User: My target is a carboxypeptidase regulatory-like domain-containing protein from Dyadobacter, possibly just one domain of it. The binder is an antibody Fv.

Target: MRSAQSNSKPPSWSKLMVVLIWPLISLQGCDKLSRTSTVYGRVTEIGGAGVDSIDVTFSAYRSIADEKALIRVTTDKDGNYSGTVDVPKGYGTLTIIIPYSANPKFSKVYRGFEVYVNGDKTNDCCPSKIGGKTQYNFKLYK

Starting design: VH: QITLKESGPTLVKPTQTLTLTCTFSGFSLTTEMVDFSWIRQPPGKALEWLALISFDDYKYNNPSLKSRLTVTKDTSKNQVVLTMTNMDPVDTATYYCARLTSRGKSDYWGQGTLVTVSS VL: DIQMTQSPSSLSTSVGDRVTITCRASQGISSKLAWYQQKPGKAPKLLIYEASMLESGVASRFSGSGSGTDFTFTISSLQPEDVATYFCQQLKSYPLTFGQGTKLEIK

Here is the predicted structure of the unmutated complex.
Amino acid sequence: MRSAQSNSKPPSWSKLMVVLIWPLISLQGCDKLSRTSTVYGRVTEIGGAGVDSIDVTFSAYRSIADEKALIRVTTDKDGNYSGTVDVPKGYGTLTIIIPYSANPKFSKVYRGFEVYVNGDKTNDCCPSKIGGKTQYNFKLYK
Amino acid sequence: QITLKESGPTLVKPTQTLTLTCTFSGFSLTTEMVDFSWIRQPPGKALEWLALISFDDYKYNNPSLKSRLTVTKDTSKNQVVLTMTNMDPVDTATYYCARLTSRGKSDYWGQGTLVTVSS
Amino acid sequence: DIQMTQSPSSLSTSVGDRVTITCRASQGISSKLAWYQQKPGKAPKLLIYEASMLESGVASRFSGSGSGTDFTFTISSLQPEDVATYFCQQLKSYPLTFGQGTKLEIK
């Protein structure tokens, strides 16, 4: 008698339960588990002119002597840069670095910089939260 | 105004455990990514790095001192604590705490506390 | 462990002279080096970070250069208040070792 077999194989009920769970799990799981992180911005002179050919290093960070370089990006002709990385598990922070002494254009021409995070001036350079987008702008002065 | 201050005993007998507390103020641990280092200096001698605790509580000890060191942080009290076991007269030194930024800047130091280890 | 060797261990010179102190790392540390000034009875004061960056509020006569293993600290024109002991520190690898120091005096 096939009625018991048809009732005991509930693919439609399982599919409905999977569909209800699937959207909730998929939305929350992707957002909460993402370690894909983006940092972008501009390097300019104080007067607003873009500064090209400035290297920006993205590093996974635990402490000053316990970090891992991930990627390096370079500012374009207008001073723009952007980088996206997956931050390895076991690192709580993404940081970006302009290596002053290893960047000849910086060390020959500029004496320092101001840093802006999401539009606000900061003295805390340059932690970025994992799993989101952070804007870091640099204003170089001679 | 950012300040750090070391406190604890100034005289310790050999074999005893030293506990030093660094109390800090003038900055927020919720908004600043700073680490804390312990450094010592025997009278008239070079600085020796002892330990670091990161803003996320990762801990690093000088391997020359092995398991003698424990460093902890209590954010509710604004304190970093160093524990050093089995003290010996060669451990007589001024002990400093310092904060360390992500760019390798040890920008603020405590005044230091002299710890003498003798019978 | 990365050993830091400072040279010279002591130096005596005249006000207005150029002073040069070197640190050599036993292995590459990129630019992860700091320079400190320490006066008797005081905690060290940061002068230079990232090998060449001048800390805020530090006089412009102080400078640093180098990368990799060889680093130089310079006082362009020695002043009386610069009498102190100077230390380098590497921040590349734990333990974060210091040089042995250079005691600077005025003749």

What site does it address?

Model: A patch of strands, loops and a little helix. The heavy chain meets target Y61 to I64, D66, G90, T93, C125 and P127, while the light chain reaches target S63 to A65, E67, Y100 and S101. Numbering is sequential along each chain, not an antibody scheme. All structures and outcomes here are computed, not measured.

User: Do heavy S102->W and light S31->N favour binding?

Model: They are predicted to disfavour it, so the start remains the current lead. The tryptophan keeps contact with target Y61 and spreads over T95 and C125, but loses serine's hydrogen bond to the C125 backbone. Light N31 gives up a hydrogen bond to target S101. The added packing may not repay these losses, though either swap could be responsible.

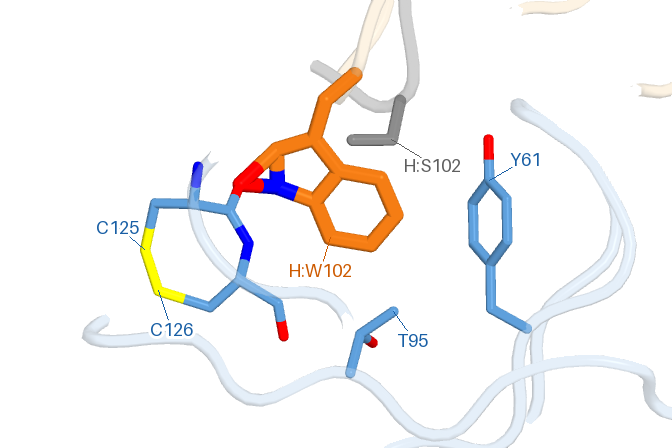
Heavy S102->W near target Y61, T95, C125 and C126, with the old side chain gray, the new one orange and target residues blue. Here and below, any dashes link polar atoms that lie close in one sampled model; the text goes by what most predictions agree on, which may be fewer bonds.

User: What does heavy E32->P do to the interaction?

Model: It tightens the modelled interaction, and this design becomes the current lead. The glutamate only grazes target D124, whereas proline rests on target P127, and neighbouring heavy M33 gains target T95. Trading an acid near another acid for a compact nonpolar ring plausibly suits this spot.

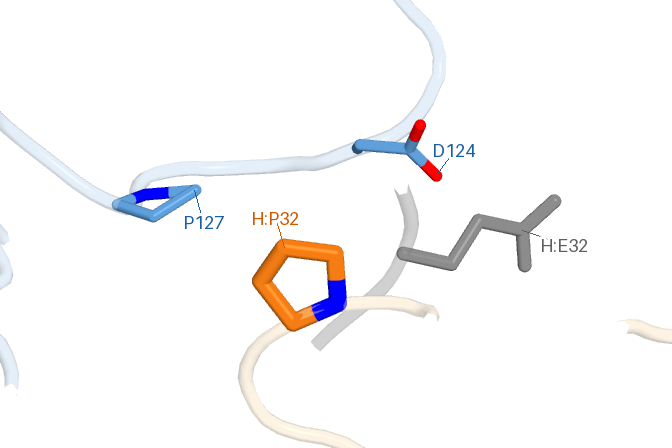
Heavy E32->P beside target D124 and P127.

User: Do heavy T30->S, M33->I and S102->F, with light M53->K, give the target a stronger partner?

Model: No, a far weaker one is predicted. Heavy M33 spans target Y61, T93, T95 and P127, but isoleucine merely brushes T93, perhaps because it branches so close to the backbone. Heavy F102 leaves target Y61 for T95, C125 and P127. Light K53 loses methionine's contact with target Y100, and light S31 its bond to target S101. Heavy position 30 makes no lasting contact either way.

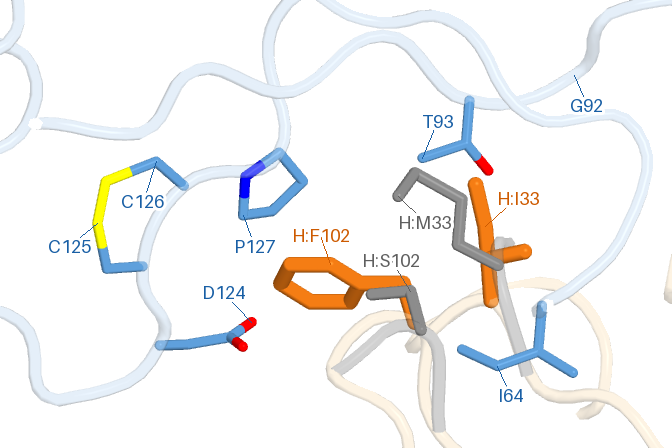
Heavy M33->I and S102->F around target T93, C125 and P127.

User: Do heavy D56->G and Y58->R favour or disfavour binding?

Model: Neither, by prediction, so the current lead stays. Heavy G56 gives up only a faint touch on target G92. Heavy R58 still lies against target R62, but loses tyrosine's hydrogen bond to the target G90 backbone and brings two positive charges together. Light Y94 gains target I64. The contacts don't clearly explain why this is tolerated.

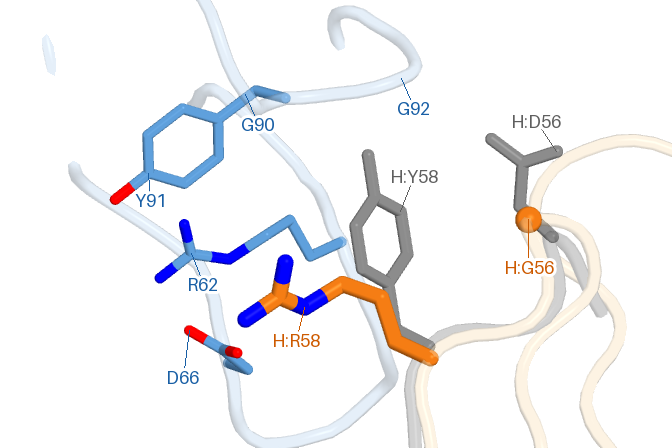
Heavy Y58->R and D56->G near target R62, G90 and G92.

User: How do heavy M33->V, Y58->D and L100->T, plus light L91->F, affect the interaction?

Model: They loosen it greatly in the model, and the pose shifts. Heavy V33 keeps only target T93, while heavy D58 loses the target G90 bond and scarcely reaches R62. Heavy T100 still meets target I64, but light F91 mostly withdraws from it. Heavy D35 and F55 also lose target Y61. Shorter side chains at heavy 33 and 58 may leave the site underfilled, though no swap is isolated.

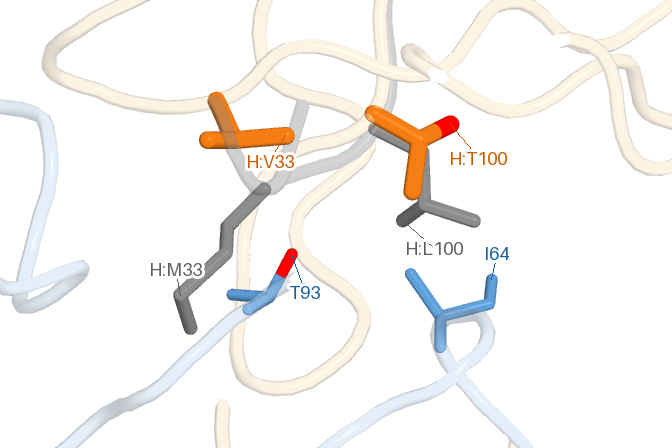
Heavy M33->V and L100->T with target I64 and T93.

User: Does light E50->L make a stronger partner?

Model: No, an equivalent one is expected, and the swap isn't kept. Glutamate only skims target Y100 and leucine finds no stable contact, so little appears to be at stake.

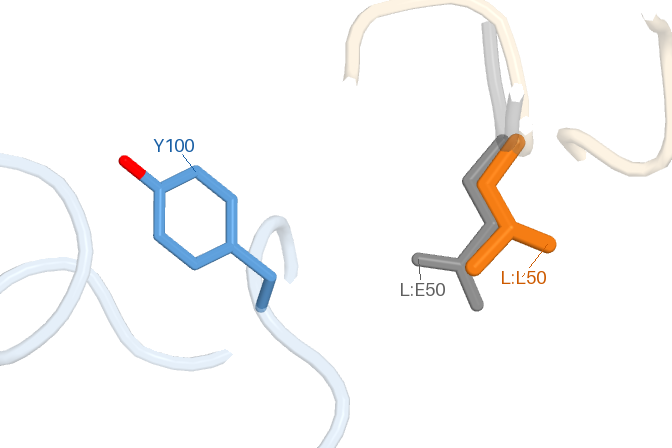
Light E50->L beside target Y100.

User: Is binding favoured by heavy S102->Y and R103->Y?

Model: Yes, the prediction favours them, and both join the current lead. Heavy R103 hardly touches target I64 and Y100, whereas tyrosine settles against target I97 and F113 and hydrogen-bonds to the I98 backbone. Its ring suits that hydrophobic patch. Heavy Y102 trades target Y61 for C125, and heavy S54 and F55 gain target S63 and T93, respectively. Together these seem to outweigh losing the light K32 salt bridge to target E67 and the light L91 contact with target I64.

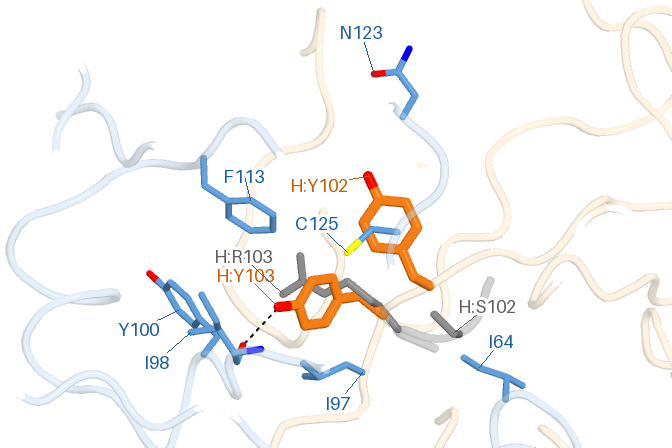
Heavy R103->Y and S102->Y among target I97, I98, F113 and C125.

User: What happens to the interaction with heavy P32->I, F55->W and Y58->E, plus light S52->F?

Model: It is predicted to loosen sharply, with a shifted pose. Heavy I32 moves from target P127 to D124, heavy W55 loses its seat on target Y61 and T93, and heavy E58 drops the target G90 bond and barely reaches R62. Heavy M33 and D35 lose target Y61 too. Light F52 does gain packing on target Y100, S101 and S107, but the overall result cannot tell us each swap's worth.

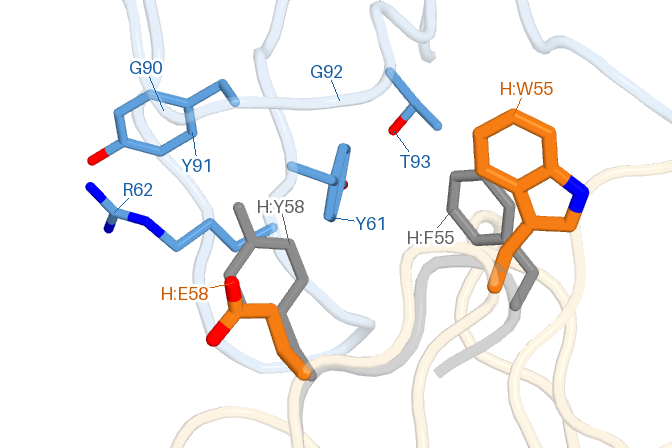
Heavy Y58->E and F55->W near target Y61, R62, G90 and T93.

User: Would heavy M33->L, Y58->N, Y102->S and Y103->R make a stronger partner than the current lead?

Model: No, a weaker one in the model. Heavy L33 holds target Y61, T93 and T95 but misses P127. Heavy N58 stays on target R62 and bonds to its backbone instead of G90's. The two reversions surrender packing on target C125, I97 and F113 and the I98 bond. That is a likely cost, even though light K32 regains its salt bridge.

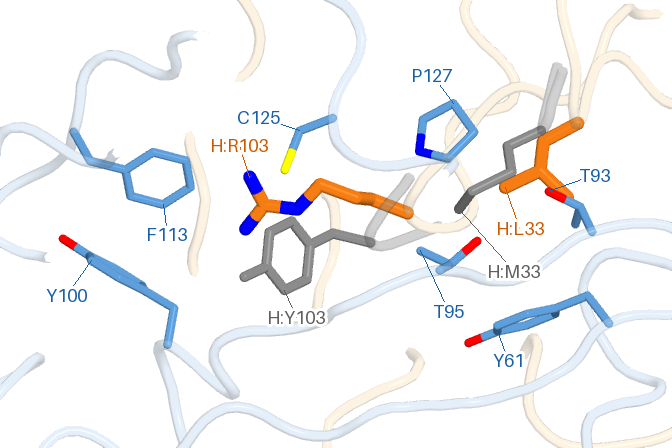
Heavy M33->L and Y103->R with target Y61, T93, T95, Y100 and F113.

User: Do light K92->F and Y94->V favour binding?

Model: They strongly disfavour predicted binding. Light Y94 hydrogen-bonds to target S63 and lies against A65; valine, short and lacking a hydroxyl, only brushes A65. Heavy Y60 also loses its packing on target D66. Light position 92 forfeits just a marginal touch on target A65, so I suspect the tyrosine matters more.

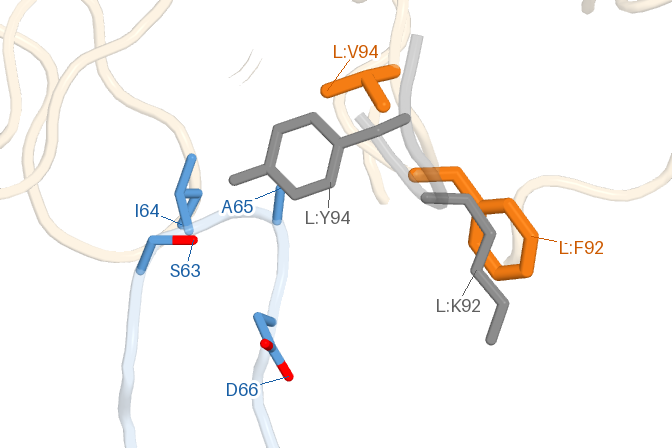
Light Y94->V and K92->F along target S63 to D66.

User: What does heavy P32->Y do to the interaction?

Model: It loosens the computed interaction, so proline stays. Both residues sit against target P127, so the contacts don't explain the difference. Proline's restraint on the loop backbone may matter.

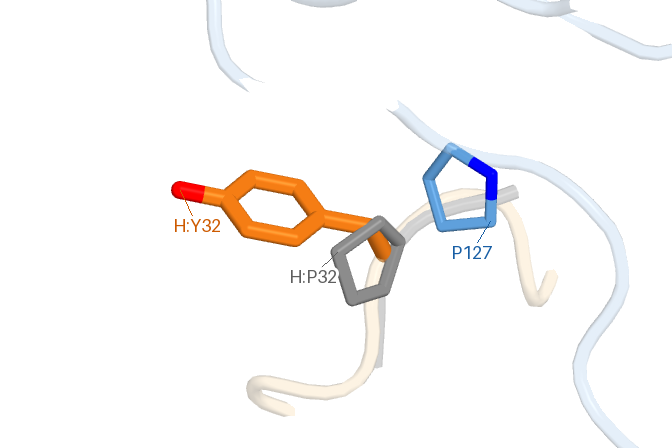
Heavy P32->Y beside target P127.

User: Do heavy L100->I and light S93->N give a stronger partner?

Model: No, a predicted equal, leaving the current lead unchanged. Either aliphatic side chain at heavy 100 covers target I64, and light 93 only grazes target A65 before and after.

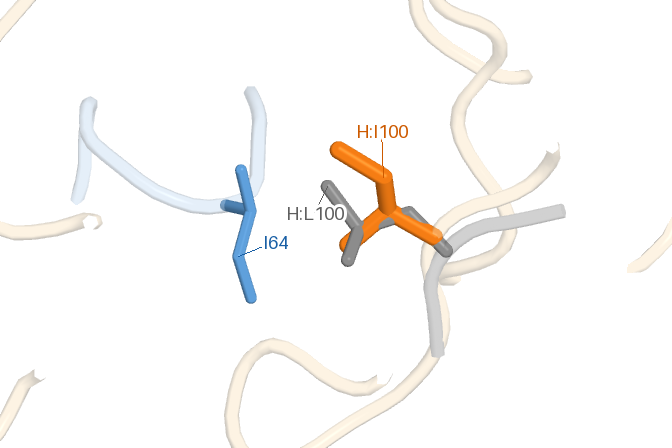
Heavy L100->I beside target I64.

User: Do heavy L52->F, D56->G, L100->G and Y102->T favour or disfavour binding?

Model: They are expected to disfavour it. Heavy G100 has no side chain to cover target I64, although heavy F52 now packs there. Heavy G56 loses its slight touch on target G92, and heavy D35 and Y60 lose packing on target S63 and D66, respectively. Heavy T102 adds hydrogen bonds to the target C125 and C126 backbones, and heavy R99 a salt bridge to target D124. The new polar contacts apparently don't make up for the disturbed packing.

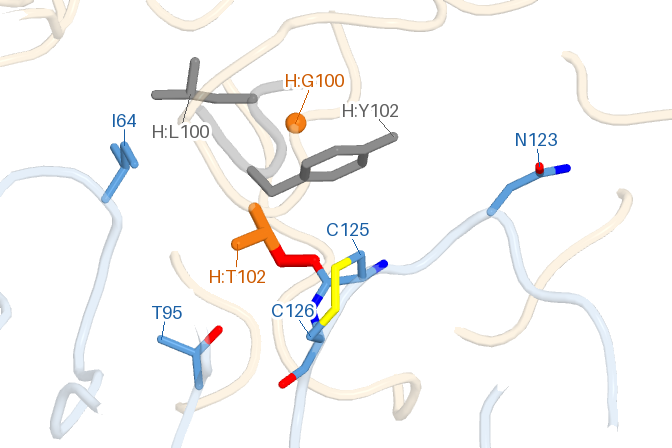
Heavy Y102->T and L100->G near target I64, C125 and C126.

User: How do heavy M33->L and L100->I, with light S52->F and S93->N, change the interaction?

Model: They tighten it in the prediction, making this design the current lead. Heavy L33 keeps methionine's contacts and adds target C126. Light S52 scarcely reaches target Y100, whereas phenylalanine covers the helical Y100, S101 and S107. Heavy I100 and light N93 preserve the old contacts and are neutral as a pair, which points toward the other two swaps without separating them. Both also occur in losing designs, so a poor combination needn't condemn every member.

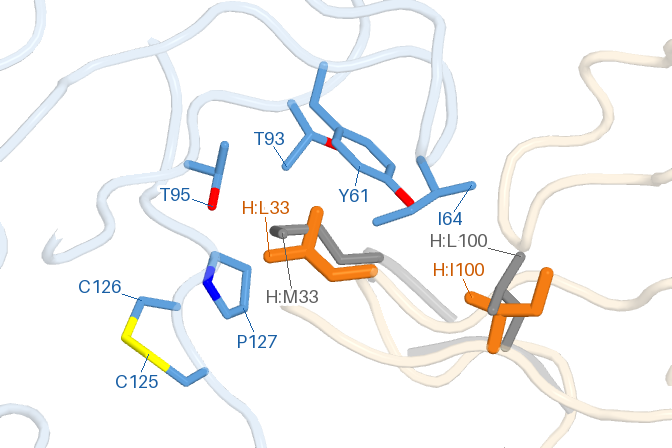
Heavy M33->L and L100->I among target Y61, I64, T93, T95, C126 and P127.

User: Which design is best overall?

Model: That latest one, which is predicted to bind far better than the start, with a confidently modelled interface. It carries heavy E32->P, M33->L, L100->I, S102->Y and R103->Y, plus light S52->F and S93->N.

Final design: VH: QITLKESGPTLVKPTQTLTLTCTFSGFSLTTPLVDFSWIRQPPGKALEWLALISFDDYKYNNPSLKSRLTVTKDTSKNQVVLTMTNMDPVDTATYYCARITYYGKSDYWGQGTLVTVSS VL: DIQMTQSPSSLSTSVGDRVTITCRASQGISSKLAWYQQKPGKAPKLLIYEAFMLESGVASRFSGSGSGTDFTFTISSLQPEDVATYFCQQLKNYPLTFGQGTKLEIK

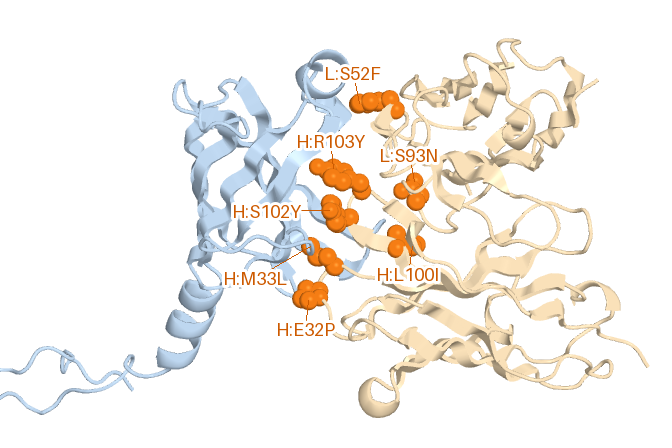
The whole final complex, with the target pale blue, the binder pale orange and side chains that differ from the start as orange spheres.

User: So what does this target want from a binder?

Model: The predictions favour nonpolar packing supported by hydrogen bonds. That means proline at heavy 32 against target P127, leucine or methionine at heavy 33 across target Y61, T93 and T95, and leucine or isoleucine at heavy 100 on target I64. They favour tyrosines at heavy 102 and 103 together, reaching target C125 and the I97 and F113 patch, and possibly phenylalanine at light 52 over target Y100.

They also favour keeping light Y94 and heavy D35 and Y60, which hydrogen-bond along target Y61 to D66. Heavy 58 faces target R62 with tyrosine, though arginine is tolerated.

Tyrosine at heavy 32 is disfavoured on its own. The other warnings come from combined swaps and are less certain: avoid valine or isoleucine at heavy 33, acids at heavy 58 despite the nearby positive charge, glycine at heavy 100 and valine at light 94.